# Nanobody design against a Paenibacillus DUF3888 domain-containing protein

Target sequence: MIRKTIAIIFFGLLLLTPTTSAAPSEENEYSEALLTSLNPAIQNALAGYYGKPILYTEPKILMIERLHKGHLSFNVTVQVKTSVGLHNSRFGKETMTIIVTHDSQFVQKFHHEDQK

Starting nanobody: QVQLQESGGGLVQPGGSLRLSCAASGDTSGIVAMGWYRQAPGHQRELVAVKRDGRPPYYTESVKGRFTISRDNARKMVYLQMNSLKPEDTAVYYCNAKKIPPGSSGGDLDFYWGQGTQVTVSS

Structure prediction before any mutation:
């Protein structure tokens, strides 16, 4: 009555469900493609902050948040490095949030940190 | 928190002039810069001009010498005088304000946007 010897094969099959994620090189390509598409918004944010065109390096996506359930609108947090001033001797780490929709990209928040 | 309302857009012939206005209302303390951006169909929003407190105006290269930004800080207004307009200036023009959020220790800016005003330059 009390002891059951039925093999629990279902448990093993649940552990075999594949974790579907992009290969590392594909995730890098997705991030790089997104960052490339965001270049105008990044440049506009930096120019708006510094009052002139500024070159940046090392763009990174820190976070992507969907703004509204069921909509294709996102808040993308991007971080870049800058060097400015005489002989590019001052370094900055710039974090910005970019609203991304079907046909628009624009910066909502910006944070500057001096480096070194 | 900050509301921006643009006005002054319209249809104009090449070589004509328009003056855009933008009024900021709401919690306008802490605004340190105001400016104008534009977006043409099929293009991304681009900076046109910005005036930061205590700094000379900046203009994107394609509008230098034709456009003039000015601010009335007492009335929380920003203006864009657009002269010698060209068909390539056709776009929706957005007012922008940058504000240091309350309680910020530094380095933070919040960006605020208007709904935009259409400028069309065509013969």
């Amino acid at each position: 009555m009390i002891r059951k010897t039925i093999a629990i094969i279902f448990f093993g099959l649940l552990l075999l469900t594949p974790t579907t994620s992009a290969a590392p090189s594909e995730e890098n390509e997705y991030s790089e493609a997104l960052l490339t598409s965001l270049n105008p918004a990044i440049q506009n944010a930096l120019a708006g902050y510094y009052g002139k065109p500024i070159l940046y390096t090392e763009p990174k996506i820190l976070m992507i948040e969907r703004l509204h359930k069921g909509h294709l609108s996102f808040n993308v947090t991007v971080q870049v490095k800058t060097s400015v001033g005489l002989h590019n001797s001052r370094f900055g780490k710039e974090t910005m949030t970019i609203i991304v929709t079907h046909d628009s990209q624009f910066v909502q928040k910006f944070h500057h940190e001096d480096q070194k | 928190q900050v509301q921006l309302q643009e006005s002054g857009g319209g249809l104009v012939q090449p070589g004509g002039s328009l003056r855009l206005s933008c009024a900021a209302s709401g919690d306008t303390s802490g605004i340190v810069a105001m400016g104008w951006y534009r977006q043409a169909p099929g293009h991304q929003r681009e900076l046109v001009a910005v005036k930061r407190d205590g700094r000379p105006p900046y203009y994107t290269e394609s509008v230098k010498g034709r456009f003039t930004i000015s601010r009335d800080n007492a009335r929380k207004m920003v203006y864009l005088q657009m002269n010698s307009l060209k068909p390539e200036d056709t776009a929706v023009y957005y007012c922008n304000a940058k504000k240091i959020p309350p309680g910020s220790s530094g380095g933070d800016l919040d960006f605020y946007w208007g709904q935009g005003t259409q400028v069309t330059v065509s013969s």

The site comprises a target helix (Pro40 to Tyr50), the following loop (Gly51 to Pro53) and a strand (Ser104 to Asp114). The binder's CDR3 pairs with the strand, CDR2 meets the helix end and loop, and framework residues touch both helix and strand. Numbering is sequential along each chain, not an antibody scheme.

None of these binders has been made or assayed, so all structures and outcomes are computed. Each variant edits the parent, the best design so far.

Variant 1. Gly107Arg and Phe111Tyr alter CDR3, where the glycine pairs with the backbone of target His112 and the phenylalanine packs against target Val107, Gln108 and Phe110. The variant ranks better and becomes the parent. Both positions keep their contacts, and binder Arg52 gains packing against target Tyr49, but neither edit can be credited alone.

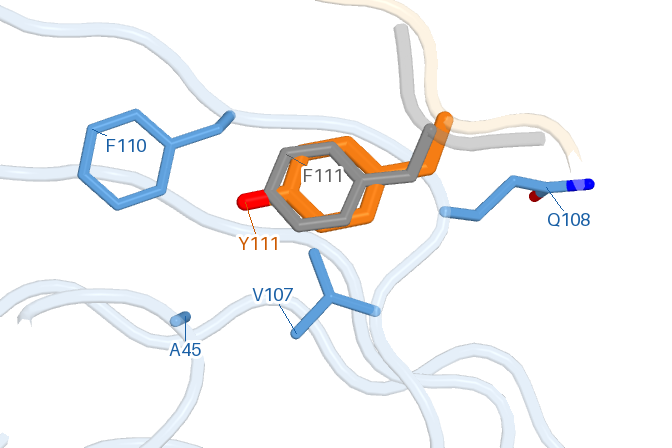
Phe111Tyr beside target Val107, Gln108 and Phe110, with the old side chain gray, the new one orange and target residues blue. Only one of the repeated predictions is pictured each time, with dashes for its possible hydrogen bonds; the text goes by what most predictions agree on, which may be fewer bonds.

Variant 2. Arg52Lys changes a CDR2 residue that packs against target Tyr49 and Tyr50 and hydrogen-bonds to their backbones; Asp108Ser changes the CDR3 partner of target His111. The pair is predicted to weaken binding greatly. Serine keeps its hydrogen bond while lysine loses target Tyr50, making the lysine the likelier cause.

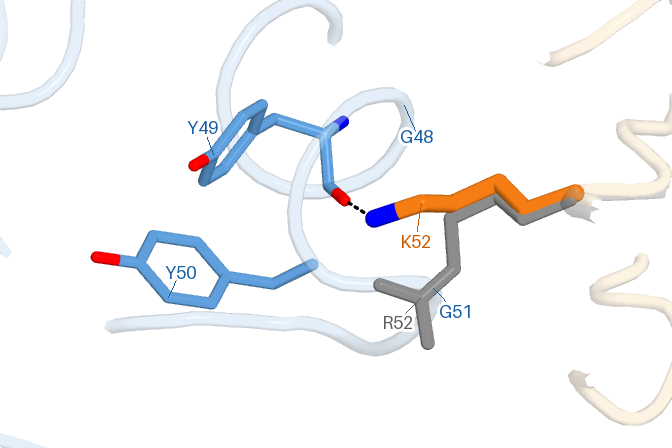
Arg52Lys beside target Tyr49 and Tyr50.

Variant 3. Arg52Pro replaces the same arginine, and Tyr58Phe alters a CDR2 ring lying against target Gly51, Lys52 and Pro53. This ranks far worse. Neither new residue holds a steady contact, and proline cannot donate the hydrogen bonds that probably secure CDR2.

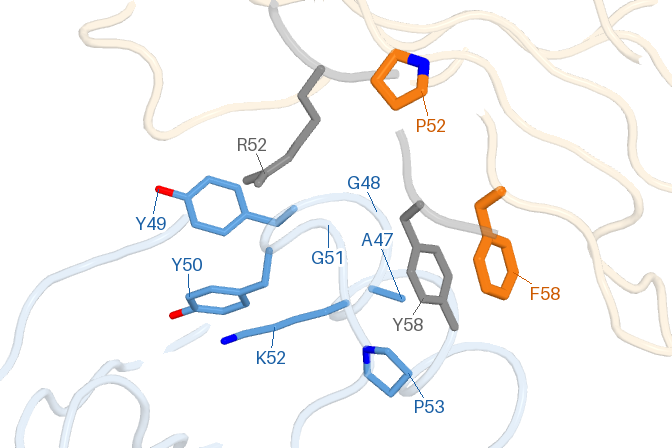
Arg52Pro and Tyr58Phe near target Tyr49 to Pro53.

Variant 4. Arg52Phe and Tyr58Val change those helix and loop contacts, while Leu109Phe enlarges a CDR3 side chain resting on target Tyr49. The set is computed to be strongly unfavorable. Binder Phe109 keeps the leucine's contacts, but Phe52 only grazes the helix and Val58 reaches just target Gly51, suggesting a loosened CDR2.

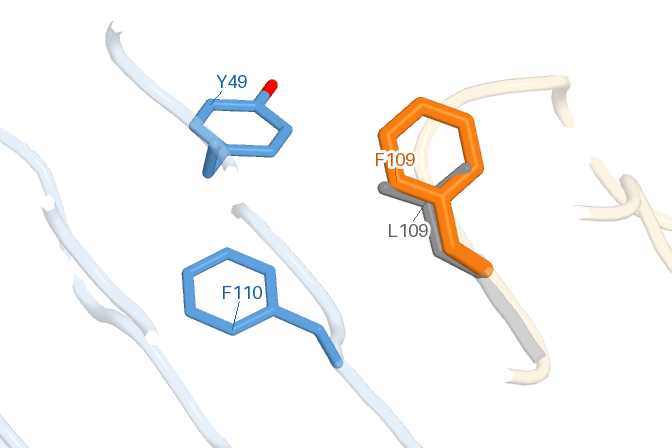
Leu109Phe beside target Tyr49 and Phe110.

Variant 5. Ser29Phe changes a CDR1 residue with no steady contact. In CDR3, Lys98Gln replaces a lysine touching target Gly48, and Asp110Glu lengthens the salt-bridge partner of target Lys109. The variant ranks worse. Glutamine hydrogen-bonds to the target Gly48 backbone and the phenylalanine stays unengaged, but glutamate loses the salt bridge, a plausible cost.

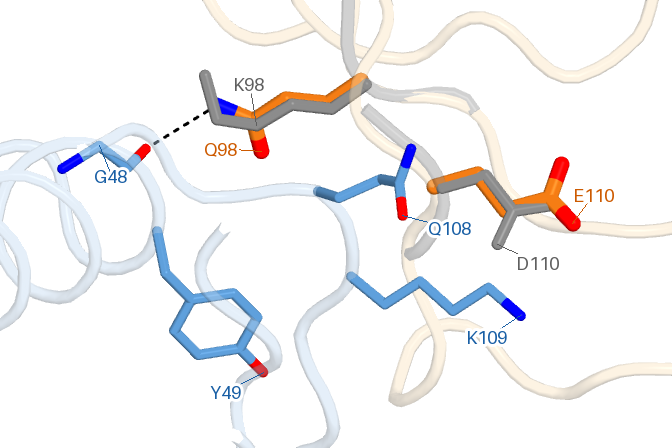
Lys98Gln and Asp110Glu near target Gly48, Gln108 and Lys109.

Variant 6. Leu109Ile, Asp110Glu and Tyr111Gly change the CDR3 stretch touching target Tyr49 and Val107 to Phe110. Predicted binding is much weaker. Backbone pairing survives, but the salt bridge and the ring's packing vanish, suggesting that pairing alone is insufficient.

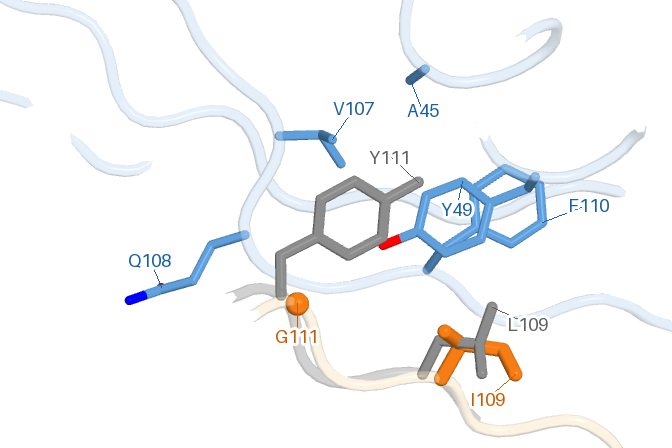
Leu109Ile and Tyr111Gly near target Tyr49, Val107, Gln108 and Phe110.

Variant 7. Leu109Ile alone reshapes the residue that rests on target Tyr49 and pairs with the backbone of target Phe110. It ranks worse. Both contacts persist, but binder Arg52 stops packing against that tyrosine. Branching nearer the backbone may disturb the fit around the shared ring.

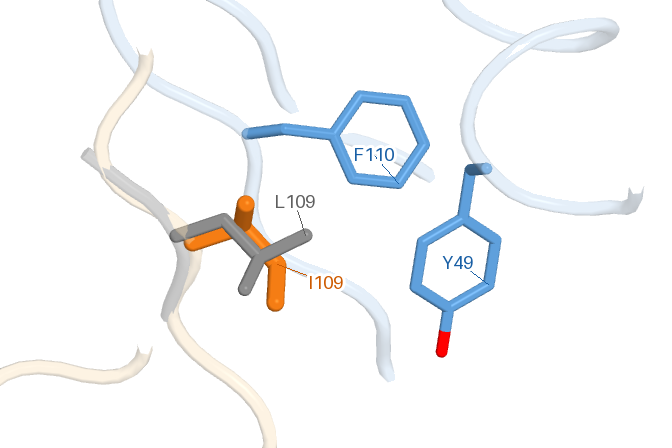
Leu109Ile beside target Tyr49 and Phe110.

Variant 8. Val50Thr adds polarity to a CDR2 residue that only brushes target Ala47 and Gly48. The edit is computed to be highly unfavorable. Threonine makes no steady contact, and binder Arg52 loses its hold on target Tyr50, so the effect may be indirect and specific to this parent's CDR2 arrangement.

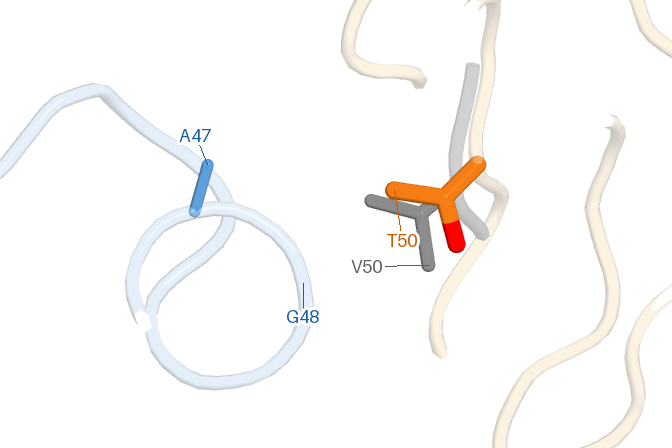
Val50Thr near target Ala47 and Gly48.

Variant 9. Arg107Met removes the charge from the residue paired with the backbone of target His112. The ranking is essentially unchanged, and the parent stays. Methionine keeps the pairing and adds packing against the histidine without evident benefit.

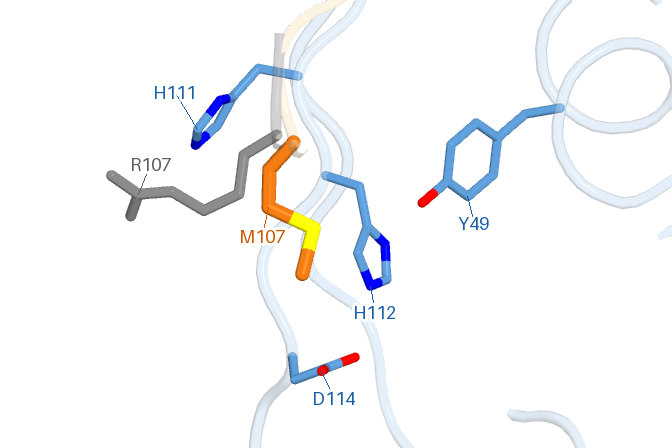
Arg107Met near target His111, His112 and Asp114.

Variant 10. Arg107Gln puts a neutral amide at the same contact with target His112. Predicted binding stays about level, and the parent is retained. The pairing again persists, suggesting that the backbone matters more here than the charge.

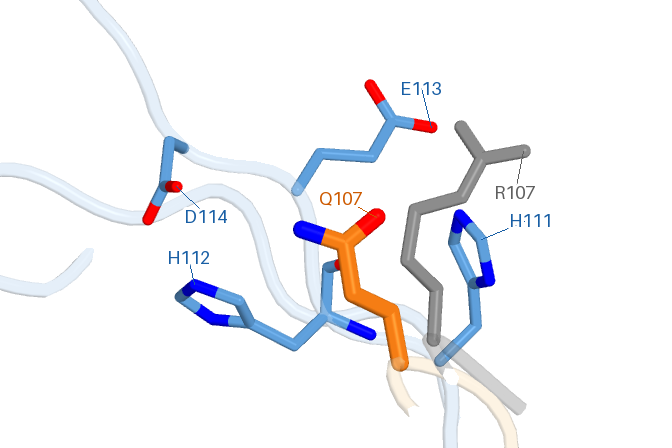
Arg107Gln near target His111 to Asp114.

Variant 11. Val50Phe, Arg107Tyr and Leu109Phe place rings at positions touching the target's Ala47 and Gly48, His112, and Tyr49, respectively. The variant ranks far worse. Each ring finds packing, but binder Arg52 no longer packs against target Tyr49 or Tyr50, perhaps because of crowding.

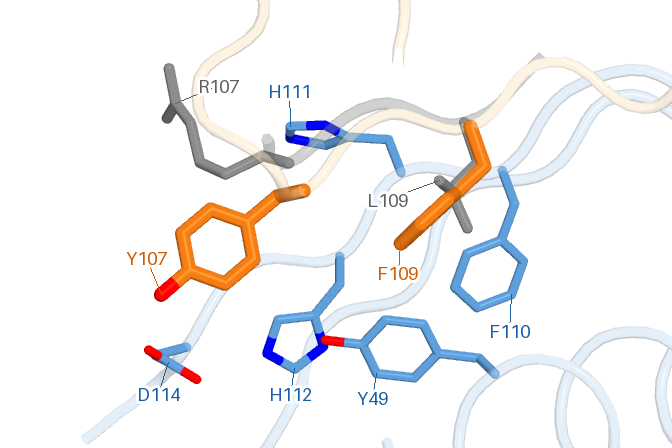
Arg107Tyr and Leu109Phe near target Tyr49, Phe110 and His112.

Variant 12. Tyr58Arg replaces the ring on the target loop, while Arg107Gln and Asp108Tyr alter the partners of target His112 and His111. Together they are predicted to weaken binding sharply. Binder Arg58 reaches only target Gly51, and Tyr108 trades a hydrogen bond for packing. Since the glutamine is neutral alone, these losses are the likelier causes.

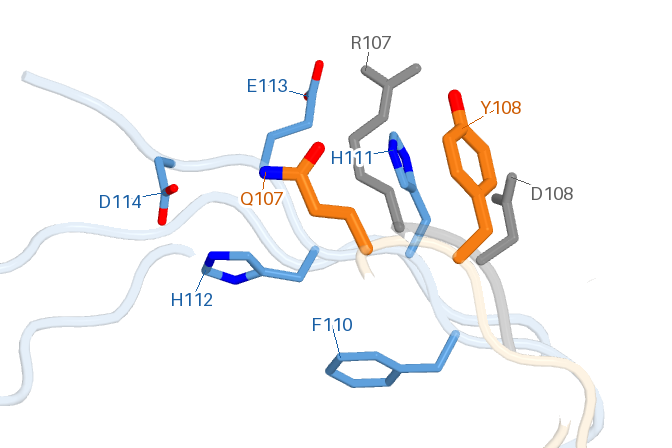
Arg107Gln and Asp108Tyr near target His111 and His112.

Variant 13. Tyr58Arg, Lys98Glu and Asp110Thr change residues touching the target's loop, Gly48 and Lys109, respectively. The combination is computed to be unfavorable. Glutamate retains its contact, but arginine merely skims the loop and threonine cannot form the salt bridge; either loss could contribute.

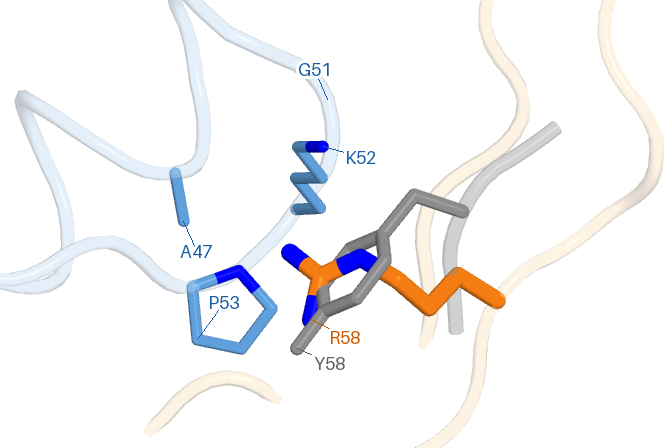
Tyr58Arg near target Ala47 and Gly51 to Pro53.

Variant 14. Arg52Ser, Tyr58Phe and Tyr111Arg alter contacts with the target's helix end, loop and strand. This ranks far worse. The complex cannot be modelled reliably, so its contacts offer no explanation.

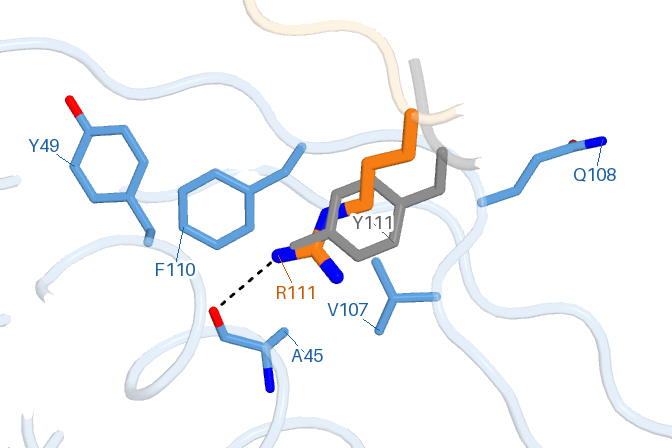
Tyr111Arg near target Val107, Gln108 and Phe110.

Variant 15. Arg52Phe replaces the hydrogen-bond donor to target Tyr49 and Tyr50, and Arg107Leu changes the partner of target His112. Binding is predicted to weaken. Leucine keeps the backbone pairing, whereas phenylalanine packs against target Gly48 and Tyr49 without hydrogen bonds, probably a poor exchange.

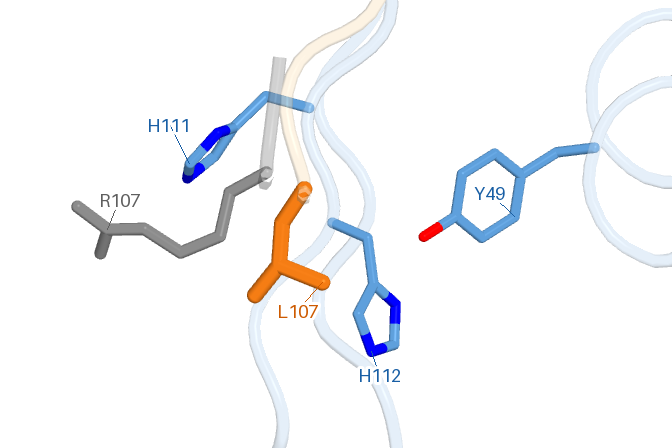
Arg107Leu near target His111 and His112.

Variant 16. Arg52Lys now stands alone at the contact with target Tyr49 and Tyr50. It ranks far worse. Only the hydrogen bond to the target Tyr49 backbone remains. Charge is evidently not enough: arginine's broad, flat guanidinium group can probably bridge carbonyls and pack in ways that lysine cannot.

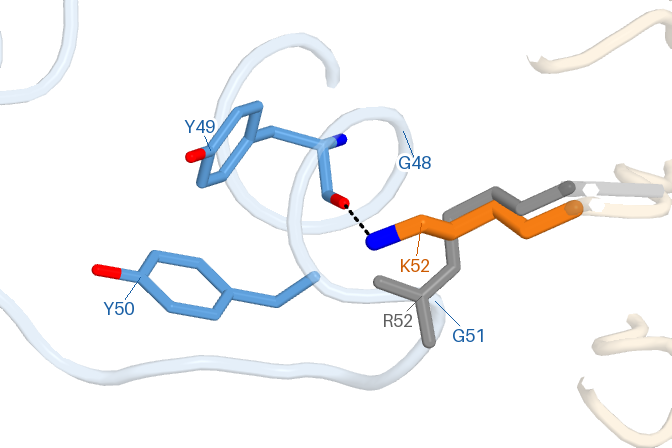
Arg52Lys beside target Gly48 to Gly51.

Variant 17. Val50Thr and Tyr58Phe change residues by the target's helix and loop, while Tyr111Phe restores the original ring against target Val107, Gln108 and Phe110. The set is computed to be favorable and becomes the parent. Binder Thr50 and Phe58 lack steady contacts, but Phe111 trades target Phe110 for Ala45 and Gly48, and framework Tyr37 gains packing against target Asn44. Losing the hydroxyl may let the ring settle between helix and strand, though no edit is isolated. The contacts do not explain why the threonine, costly alone, is tolerated here.

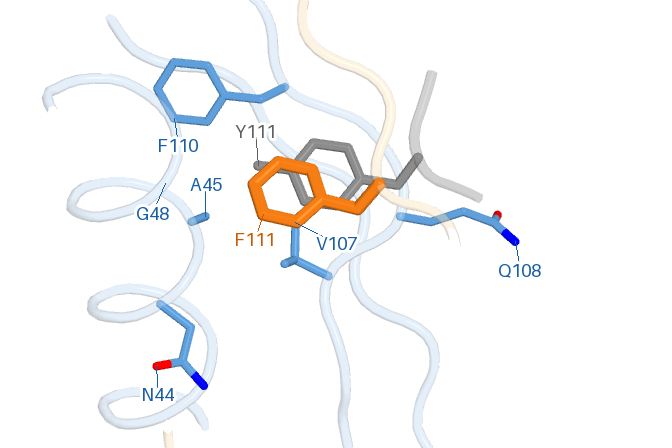
Tyr111Phe among target Ala45, Gly48, Val107 and Gln108.

Variant 18. Lys98Asn shortens and neutralizes the side chain touching target Gly48. It is predicted to strengthen binding and is kept. Asparagine hydrogen-bonds to that glycine's backbone, binder Arg52 regains its bond to target Tyr50, and binder Phe58 packs against target Lys52 and Pro53. The short amide may help seat CDR2; glutamine makes the same bond in variant 5, but the accompanying edits obscure its value.

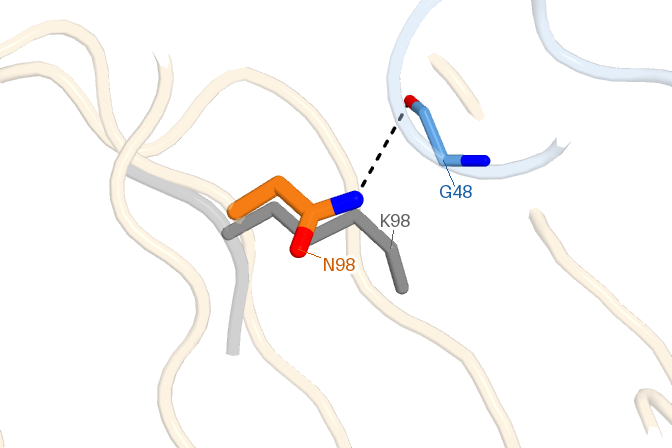
Lys98Asn beside target Gly48.

Variant 18 is the best design overall and ranks far better than the start, with a confidently modelled interface. It carries Val50Thr, Tyr58Phe, Lys98Asn and Gly107Arg.

Final nanobody: QVQLQESGGGLVQPGGSLRLSCAASGDTSGIVAMGWYRQAPGHQRELVATKRDGRPPFYTESVKGRFTISRDNARKMVYLQMNSLKPEDTAVYYCNANKIPPGSSGRDLDFYWGQGTQVTVSS

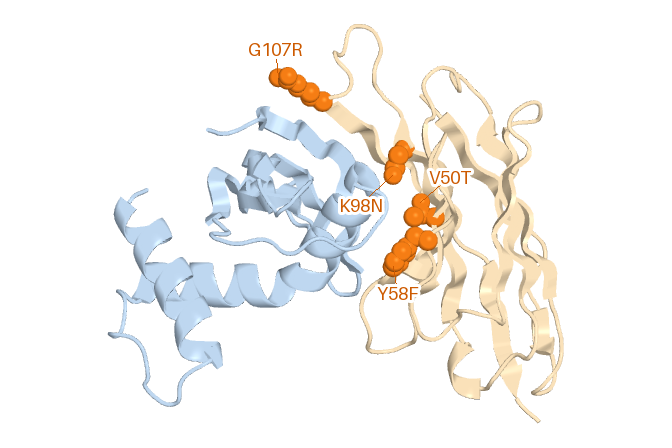
The final complex, with the target pale blue, the binder pale orange and side chains that differ from the start as orange spheres.

The predictions favor a binder that pairs CDR3 with the target strand while holding the end of the helix. There, binder Arg52 bonds to the backbones of target Tyr49 and Tyr50, and every variant replacing it ranks lower. Asparagine at binder position 98 suits the backbone of target Gly48, and leucine at 109 suits target Tyr49 better than isoleucine does.

With less direct evidence, they favor aromatic rings at binder positions 58 and 111, against the target loop and between helix and strand, and aspartates at 108 and 110, facing target His111 and Lys109. Binder position 107 tolerates methionine or glutamine, although its arginine forms a salt bridge with target Asp114 in the final model. Framework Tyr37, Gln39, Gln44, Arg45 and Trp113 complete the interface but are never varied.

The predictions argue against trading the helix-end hydrogen bonds for bulk, stripping the ring from binder position 111 or breaking the salt bridge to target Lys109. Binder position 50 calls for caution, since the same edit appears in both a large loss and a gain.